# Nanobody variants against a bacterial cytotoxin

Target, a bacterial cytotoxin: MELYFTEQFEAAYDKLTADEKRGVLKALNLLGDNPKYSSLYVKKMEGCRNIWEARSSKRVRMTFEMKGNVILLRNVGEHDRVLKNP

Starting nanobody (VHH), numbered sequentially rather than by an antibody scheme: EVQLVESGGGVVQPGGSLRLSCAASGITISILRMYWYRQAAGIERELIASITNIGDTKYVDSVKGRFTISRDNSENTMYLQMNSLRAEDTGLYYCAARGAGRGGKPDYWGQGTLVTVSS

Co-folded model of the target and the binder:
């Protein structure tokens, strides 16, 4: 999978703690290799057209669009905040 | 643990060529923005080439047309092809990488590989 980072995603990533950044990089590595890895808990978000959610950690989520072999990263951060602005 | 290891440095005559490699482990380069820096004696380390995770490249004027940065995601390796080498290209060459953030300083650095251009 080819990963593209939106400006929103990049800005949100920069606000993460060092530990959160390491977890997100690990999750991005897995997502690029195979979005079906069970540890990612990938699911399509209800009420959103073509927006998916993946888990980086217990509290940290990433959102993305998926088309063909392209993944467009949209947002990353604390679960409730990401849900309000996927 | 993320590691970057450079190789391919050596001694070469002016006009010669070298190909540097940067092998990554602990992370796939497909998600990284990657860089080559060089440092000559008595001078601050300078950025000379960059490549984004999607393959877009940039070069400083002093190496444009002579150096080519590239990457091979299947080998998890970045390269710097250096042609038409000059004495002023002598220095320690560093591989560096940055994760998913907007910009700023690299998050990961290699140890460097020495390139010497002399008659």
């Amino acid at each position: 999978m080819e990963l593209y980072f939106t400006e929103q995603f990049e800005a949100a990533y920069d606000k993460l703690t060092a530990d959160e950044k390491r977890g997100v990089l690990k999750a991005l590595n897995l997502l690029g290799d195979n979005p079906k890895y069970s540890s990612l808990y990938v699911k399509k978000m209800e009420g959103c057209r073509n927006i998916w959610e993946a888990r980086s950690s217990k509290r940290v989520r990433m959102t993305f669009e998926m088309k063909g072999n392209v993944i467009l990263l949209r947002n990353v951060g604390e679960h409730d905040r990401v849900l309000k602005n996927p | 643990e993320v590691q970057l290891v450079e190789s391919g440095g050596g001694v070469v005559q002016p006009g010669g060529s070298l190909r540097l490699s940067c092998a990554a482990s602990g992370i796939t380069i497909s998600i990284l923005r990657m860089y080559w820096y060089r440092q000559a004696a008595g001078i601050e380390r300078e950025l000379i080439a960059s490549i984004t995770n999607i393959g877009d490249t940039k070069y400083v004027d002093s190496v444009k047309g002579r150096f080519t940065i590239s990457r091979d995601n299947s080998e998890n390796t970045m390269y710097l092809q250096m042609n038409s080498l000059r004495a002023e290209d002598t220095g320690l060459y560093y591989c560096a990488a940055r994760g998913a953030g907007r910009g700023g300083k690299p998050d990961y650095w290699g140890q460097g590989t020495l390139v010497t251009v002399s008659s």

All structures and effects on binding were computed, and none was measured.

## Design 1: Gly101Glu

Binder Gly101, in CDR3, grazed target Glu10, Tyr13 and Asp14. With Gly101Glu, predicted binding deteriorated sharply relative to the incumbent, the best design so far, which here was the starting nanobody. No reliable pose emerged. The new side chain may have crowded the target helix while bringing negative charge near two acidic residues.

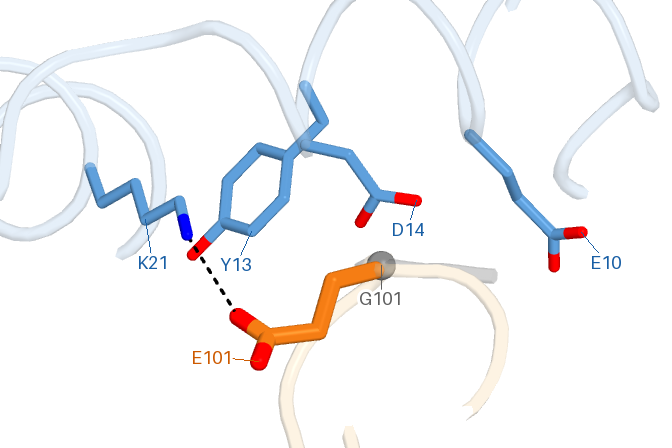
Gly101Glu, with the old residue in gray, the new side chain in orange and target Glu10, Tyr13, Asp14 and Lys21 in blue. Throughout, dashed lines are the polar contacts of just the one model drawn; the description keeps to bonds found in a majority of the models.

## Design 2: Asn53Val

In CDR2, Asn53 hydrogen-bonded to the backbone of target Leu3 and rested against Phe5, both strand residues. Per the model, Asn53Val probably impaired recognition of the target severely. The variant could not be placed with confidence, but valine's side chain cannot form hydrogen bonds, so the link to the strand was presumably lost.

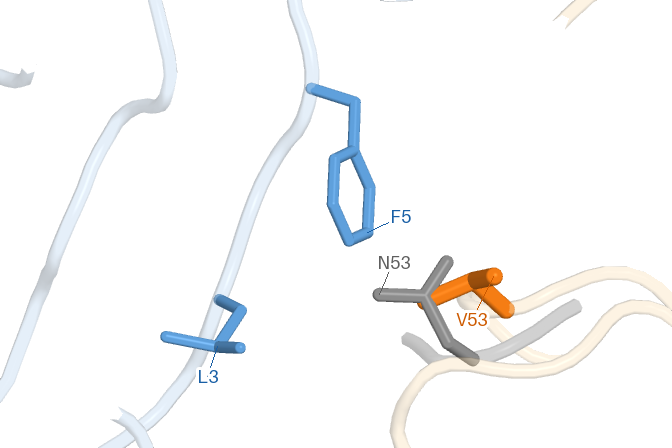
Asn53Val beside target Leu3 and Phe5.

## Design 3: Gly101Leu

Gly101Leu put an uncharged side chain where glycine had skimmed target Glu10, Tyr13 and Asp14. In predicted binding, the variant was greatly impaired. Its pose was uncertain. Since leucine fared about as badly as glutamate, limited room or a need for glycine's backbone freedom seemed likelier than charge alone.

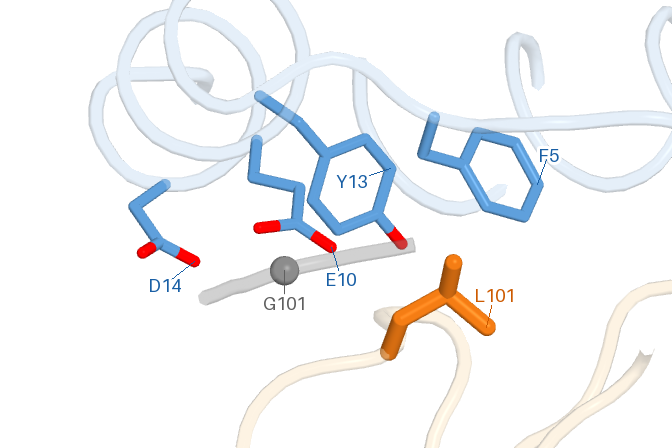
Gly101Leu laid onto the incumbent's pose, with target Phe5, Glu10, Tyr13 and Asp14.

## Design 4: Ala100Tyr

Ala100 in CDR3 nestled against the aromatic target residues Phe5, Phe9 and Tyr13. When Ala100Tyr was modeled, the complex was destabilized. No dependable contacts could be read, though a space suited to a methyl group was probably too tight for a phenol ring.

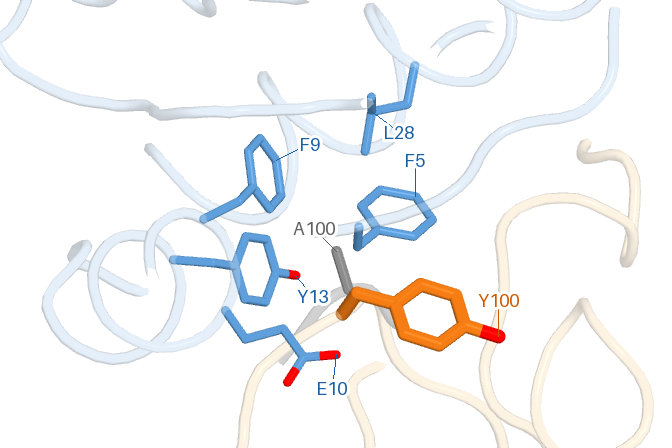
Ala100Tyr among target Phe5, Phe9, Glu10, Tyr13 and Leu28.

## Design 5: Gly101Phe

Gly101Phe added an aromatic ring at the glycine bordering target Glu10, Tyr13 and Asp14. Relative to the incumbent, predicted binding deteriorated. There was no trustworthy pose to explain why phenylalanine cost less than glutamate or leucine. The penalty did not simply track size, but all three results suggested a position best left without a side chain.

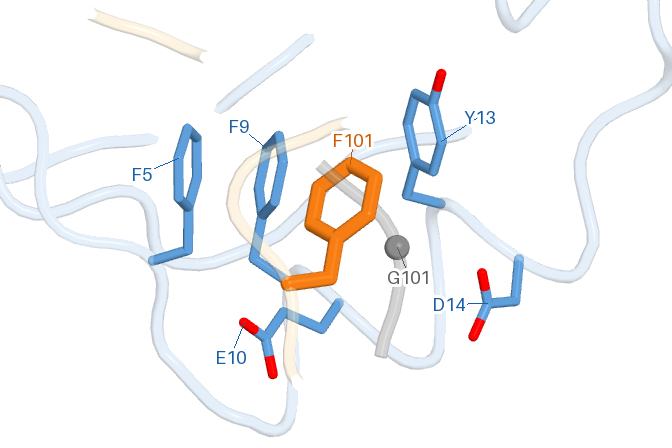
Gly101Phe laid onto the incumbent's pose, with target Phe5, Phe9, Glu10, Tyr13 and Asp14.

## Design 6: Gly99Val

Gly99 in CDR3 made only glancing contact with target Leu25. According to the model, Gly99Val probably impaired recognition. The binding geometry remained unresolved. Although valine suits a leucine neighbor chemically, its branching close to the backbone may have disturbed the loop's shape.

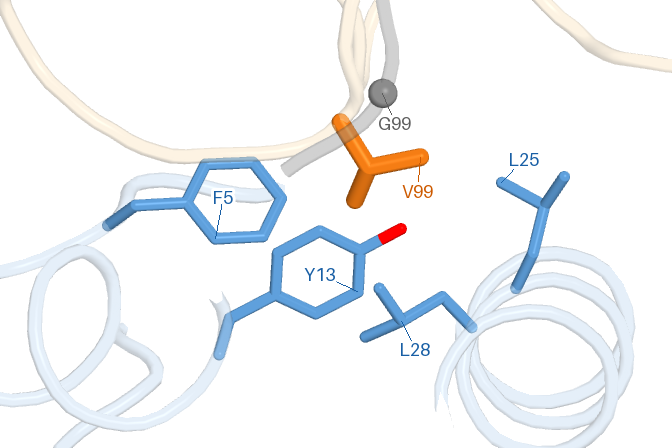
Gly99Val near target Phe5, Tyr13, Leu25 and Leu28.

## Design 7: Ala100Ser

Ala100Ser added a hydroxyl to the methyl group lying against target Phe5, Phe9 and Tyr13. In terms of computed binding, the variant was severely impaired. It had no convincing pose. Serine is scarcely larger than alanine, so the likely cost was burying a polar group among aromatic rings without a hydrogen-bond partner.

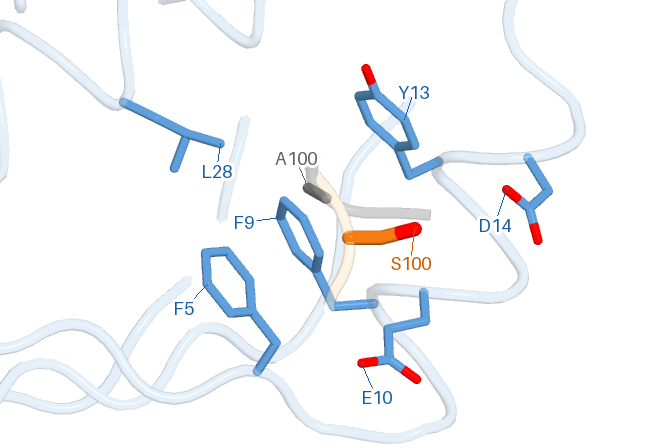
Ala100Ser with target Phe5, Phe9, Glu10, Tyr13, Asp14 and Leu28.

## Design 8: Ile27Pro

Ile27 in CDR1 leaned on Leu25 in a target helix. Modeling Ile27Pro left the complex strongly destabilized. The nanobody's placement was unreliable. Proline may have both removed a hydrophobic contact and bent CDR1, because its ring restricts the backbone.

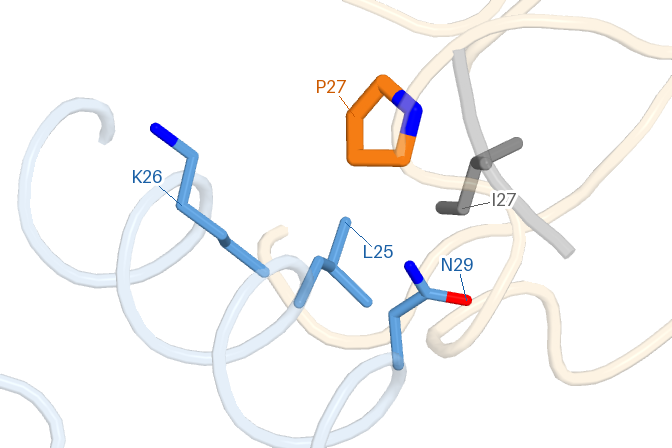
Ile27Pro laid onto the incumbent's pose, with target Leu25, Lys26 and Asn29.

## Design 9: Ala100Lys

Ala100Lys placed a long, charged side chain where alanine met target Phe5, Phe9 and Tyr13. Against the incumbent, predicted binding fell steeply. No credible arrangement was found. Together with tyrosine and serine, lysine suggested that this position needed to be both small and nonpolar.

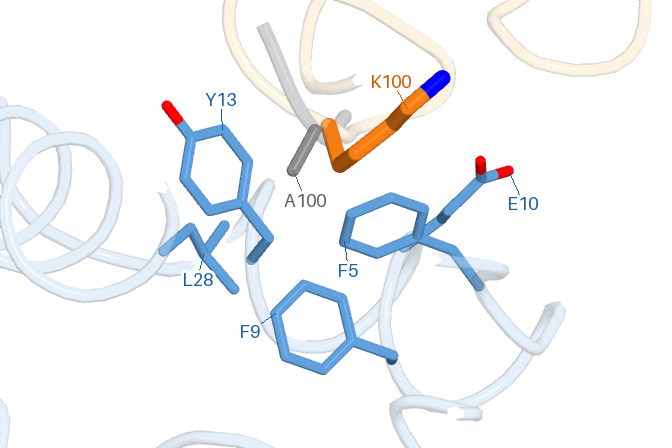
Ala100Lys among target Phe5, Phe9, Glu10, Tyr13 and Leu28.

## Design 10: Asn53Ser

Asn53Ser shortened the polar side chain that reached the target's Leu3 backbone and Phe5. Per the model, the replacement probably weakened recognition, though less than valine had. The pose was too doubtful to interpret. Serine can hydrogen-bond, but it may have lacked the reach and geometry of asparagine's amide.

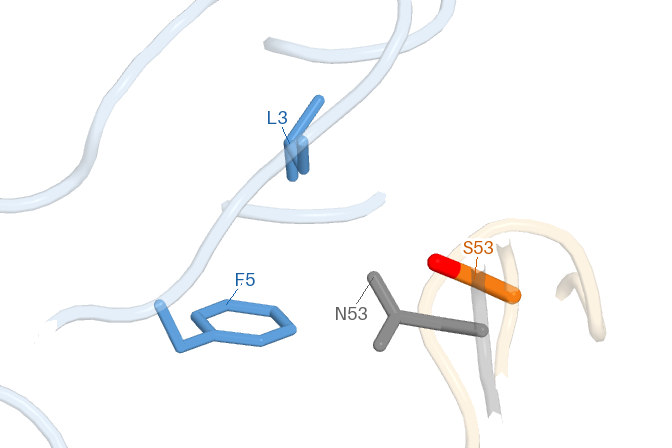
Asn53Ser laid onto the incumbent's pose, with target Leu3 and Phe5.

## Design 11: Arg33Tyr

Arg33 in CDR1 formed a salt bridge with target Glu10. In predicted binding, the Arg33Tyr variant was improved, and it became the incumbent.

Tyr33 itself only brushed target Phe5, but CDR3 contacts shifted. Binder Arg98 gained a salt bridge to target Asp14, and the backbones of binder Arg102 and Gly103 gained hydrogen bonds to target Glu10. Arg102 gave up its contacts with target Ala11 and Asp14, and binder Ile31 left target Leu28. Removing the arginine may have freed Glu10 for CDR3, making the benefit largely indirect.

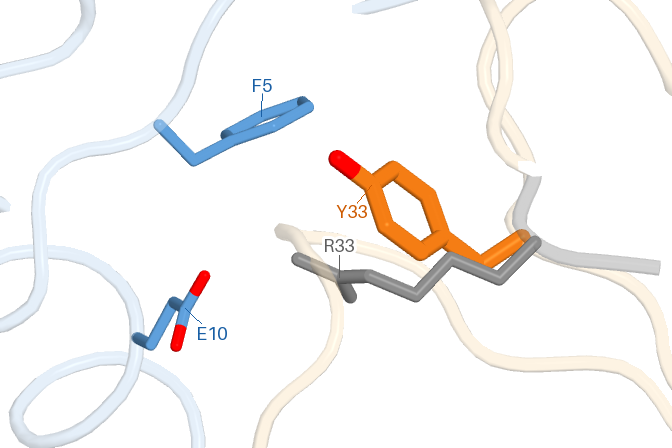
Arg33Tyr beside target Phe5 and Glu10.

## Design 12: Asp107Lys

In the new incumbent, CDR3 Asp107 formed a salt bridge with target Lys21 and both touched and hydrogen-bonded to target Tyr13. When Asp107Lys was modeled, the complex lost stability. The nanobody adopted a different pose, with Lys107 against target Tyr4. Reversing the charge probably turned attraction to Lys21 into repulsion.

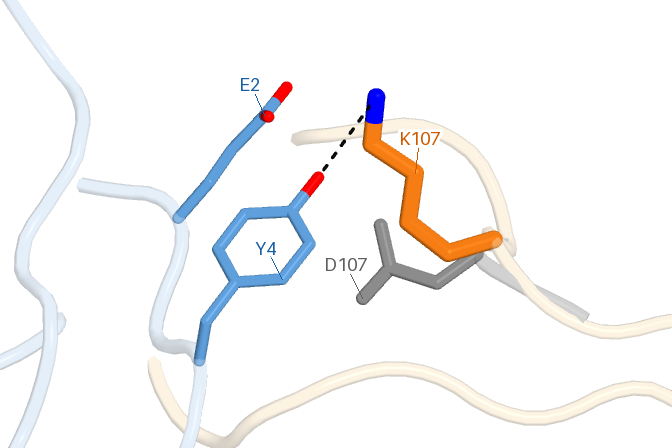
Asp107Lys with target Glu2 and Tyr4, the incumbent laid onto the new pose.

## Design 13: Gly103Pro

Gly103Pro altered a CDR3 residue whose backbone hydrogen-bonded to target Glu10. Relative to the incumbent, computed binding deteriorated greatly. Pro103 held no steady contact, and neighboring Arg102 also lost its backbone bond to Glu10. Binder Tyr33 gained a hydrogen bond to Glu10 and binder Ile31 regained target Leu28, without offsetting the loss. Proline lacks a backbone NH and stiffens loops, either of which could have disengaged this segment.

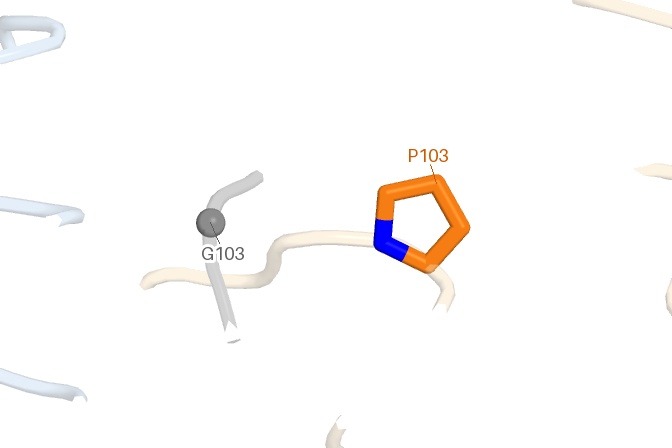
Gly103Pro, the incumbent laid onto the new pose, with no target residue near enough to draw.

## Design 14: Gly103Asp

Gly103Asp introduced an acid where the binder's backbone met target Glu10. The model indicated that it probably impaired recognition. The Asp103 backbone bonded to target Asp14 instead, with the two negative side chains close together. Binder Arg102 lost its bond to Glu10, binder Asp107 lost its packing against target Tyr13, and binder Ile31 traded target Leu3 for Leu28. Repulsion from the acidic helix face was a plausible cause.

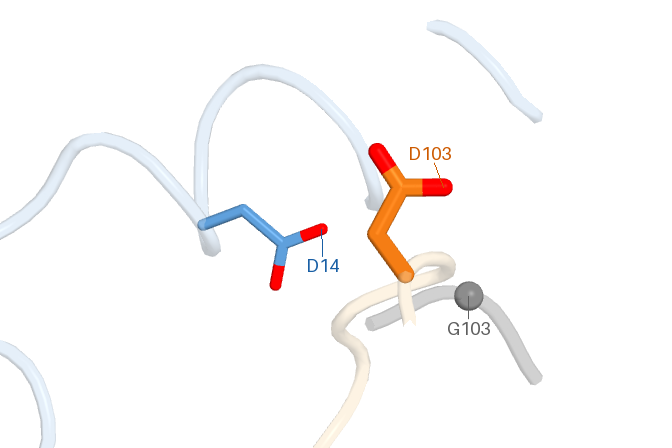
Gly103Asp with target Asp14, the incumbent laid onto the new pose.

## Design 15: Gly103Arg

Gly103Arg put a positive charge at the same backbone contact with target Glu10. In predicted binding, the variant was essentially unchanged, and the incumbent kept glycine. Arg103 preserved the backbone bond and added a salt bridge to target Glu7. That pairing may have repaid only the cost of desolvating and ordering a flexible side chain.

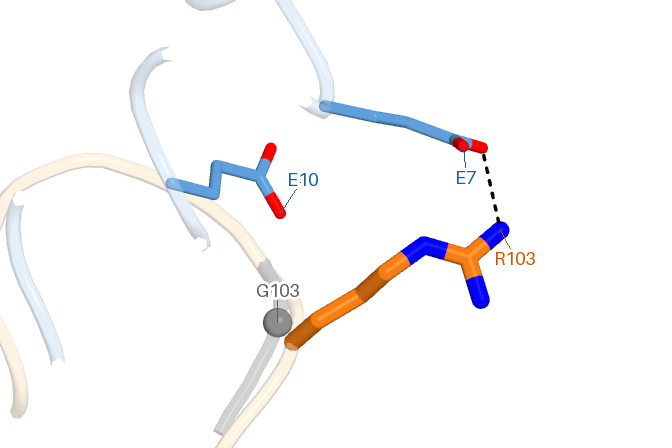
Gly103Arg beside target Glu7 and Glu10.

## Design 16: Asp107Glu

Asp107Glu lengthened by one methylene the acid that engaged target Tyr13 and Lys21. When it was modeled, the complex was stabilized, and the variant became the incumbent.

Glu107 kept the same interactions with both residues. Elsewhere, binder Ile31 and Asn53 gained packing against target Leu28 and Phe5, respectively, and binder Tyr33 hydrogen-bonded to target Glu10. Ile31 lost target Leu3, and binder Ala100 lost target Phe9 and Tyr13. The extra reach may have let the nanobody settle more comfortably, though the contacts alone did not explain the gain.

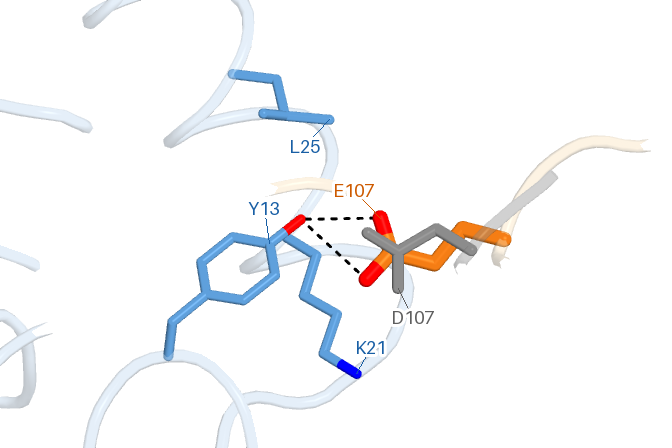
Asp107Glu with target Tyr13, Lys21 and Leu25.

## The resulting nanobody

The best design carried Arg33Tyr/Asp107Glu and was predicted to bind far better than the start, with moderate confidence in its modeled interface.

Final sequence: EVQLVESGGGVVQPGGSLRLSCAASGITISILYMYWYRQAAGIERELIASITNIGDTKYVDSVKGRFTISRDNSENTMYLQMNSLRAEDTGLYYCAARGAGRGGKPEYWGQGTLVTVSS

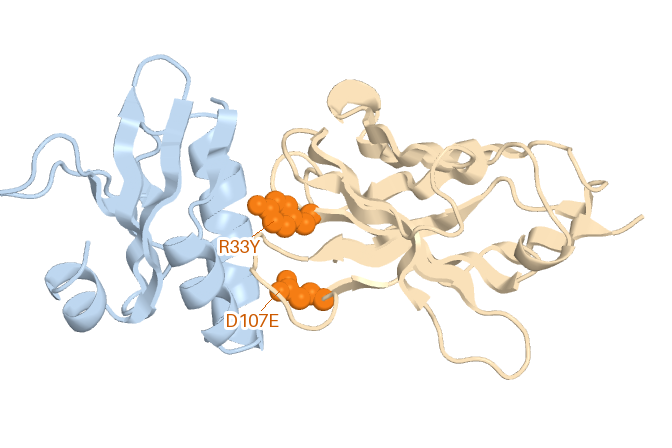
The whole final complex, with the target in pale blue, the binder in pale orange and the Arg33Tyr/Asp107Glu side chains as orange spheres.

## What the target wanted from a binder

Along the target's acidic helix face, the predictions favored basic residues and backbone hydrogen bonds from CDR3. In the final model, binder Arg98 paired with target Asp14, and binder Arg102 lay across target Glu7, Glu10 and Ala11. The Arg102 and Gly103 backbones bonded to Asp14 there, rather than to Glu10 as seen earlier. Binder position 107 did best with an acid facing target Tyr13 and Lys21, glutamate ahead of aspartate. At binder position 33, tyrosine was preferred to arginine despite the lost salt bridge.

The predictions also favored a compact Gly99, Ala100 and Gly101 stretch in the binder, with alanine against target Phe5, and an asparagine at 53 to reach the target's Leu3 backbone. Binder Ile27, Ile31 and Tyr108 covered the hydrophobic patch around target Leu25, and binder Ile54 met target Tyr4, though of these four only Ile27 was varied.

The changes the predictions advised against in the binder were added side chains at 99 or 101, bulk or polarity at 100, loss of the amide at 53, proline at 27 or 103, negative charge at 103 and positive charge at 107.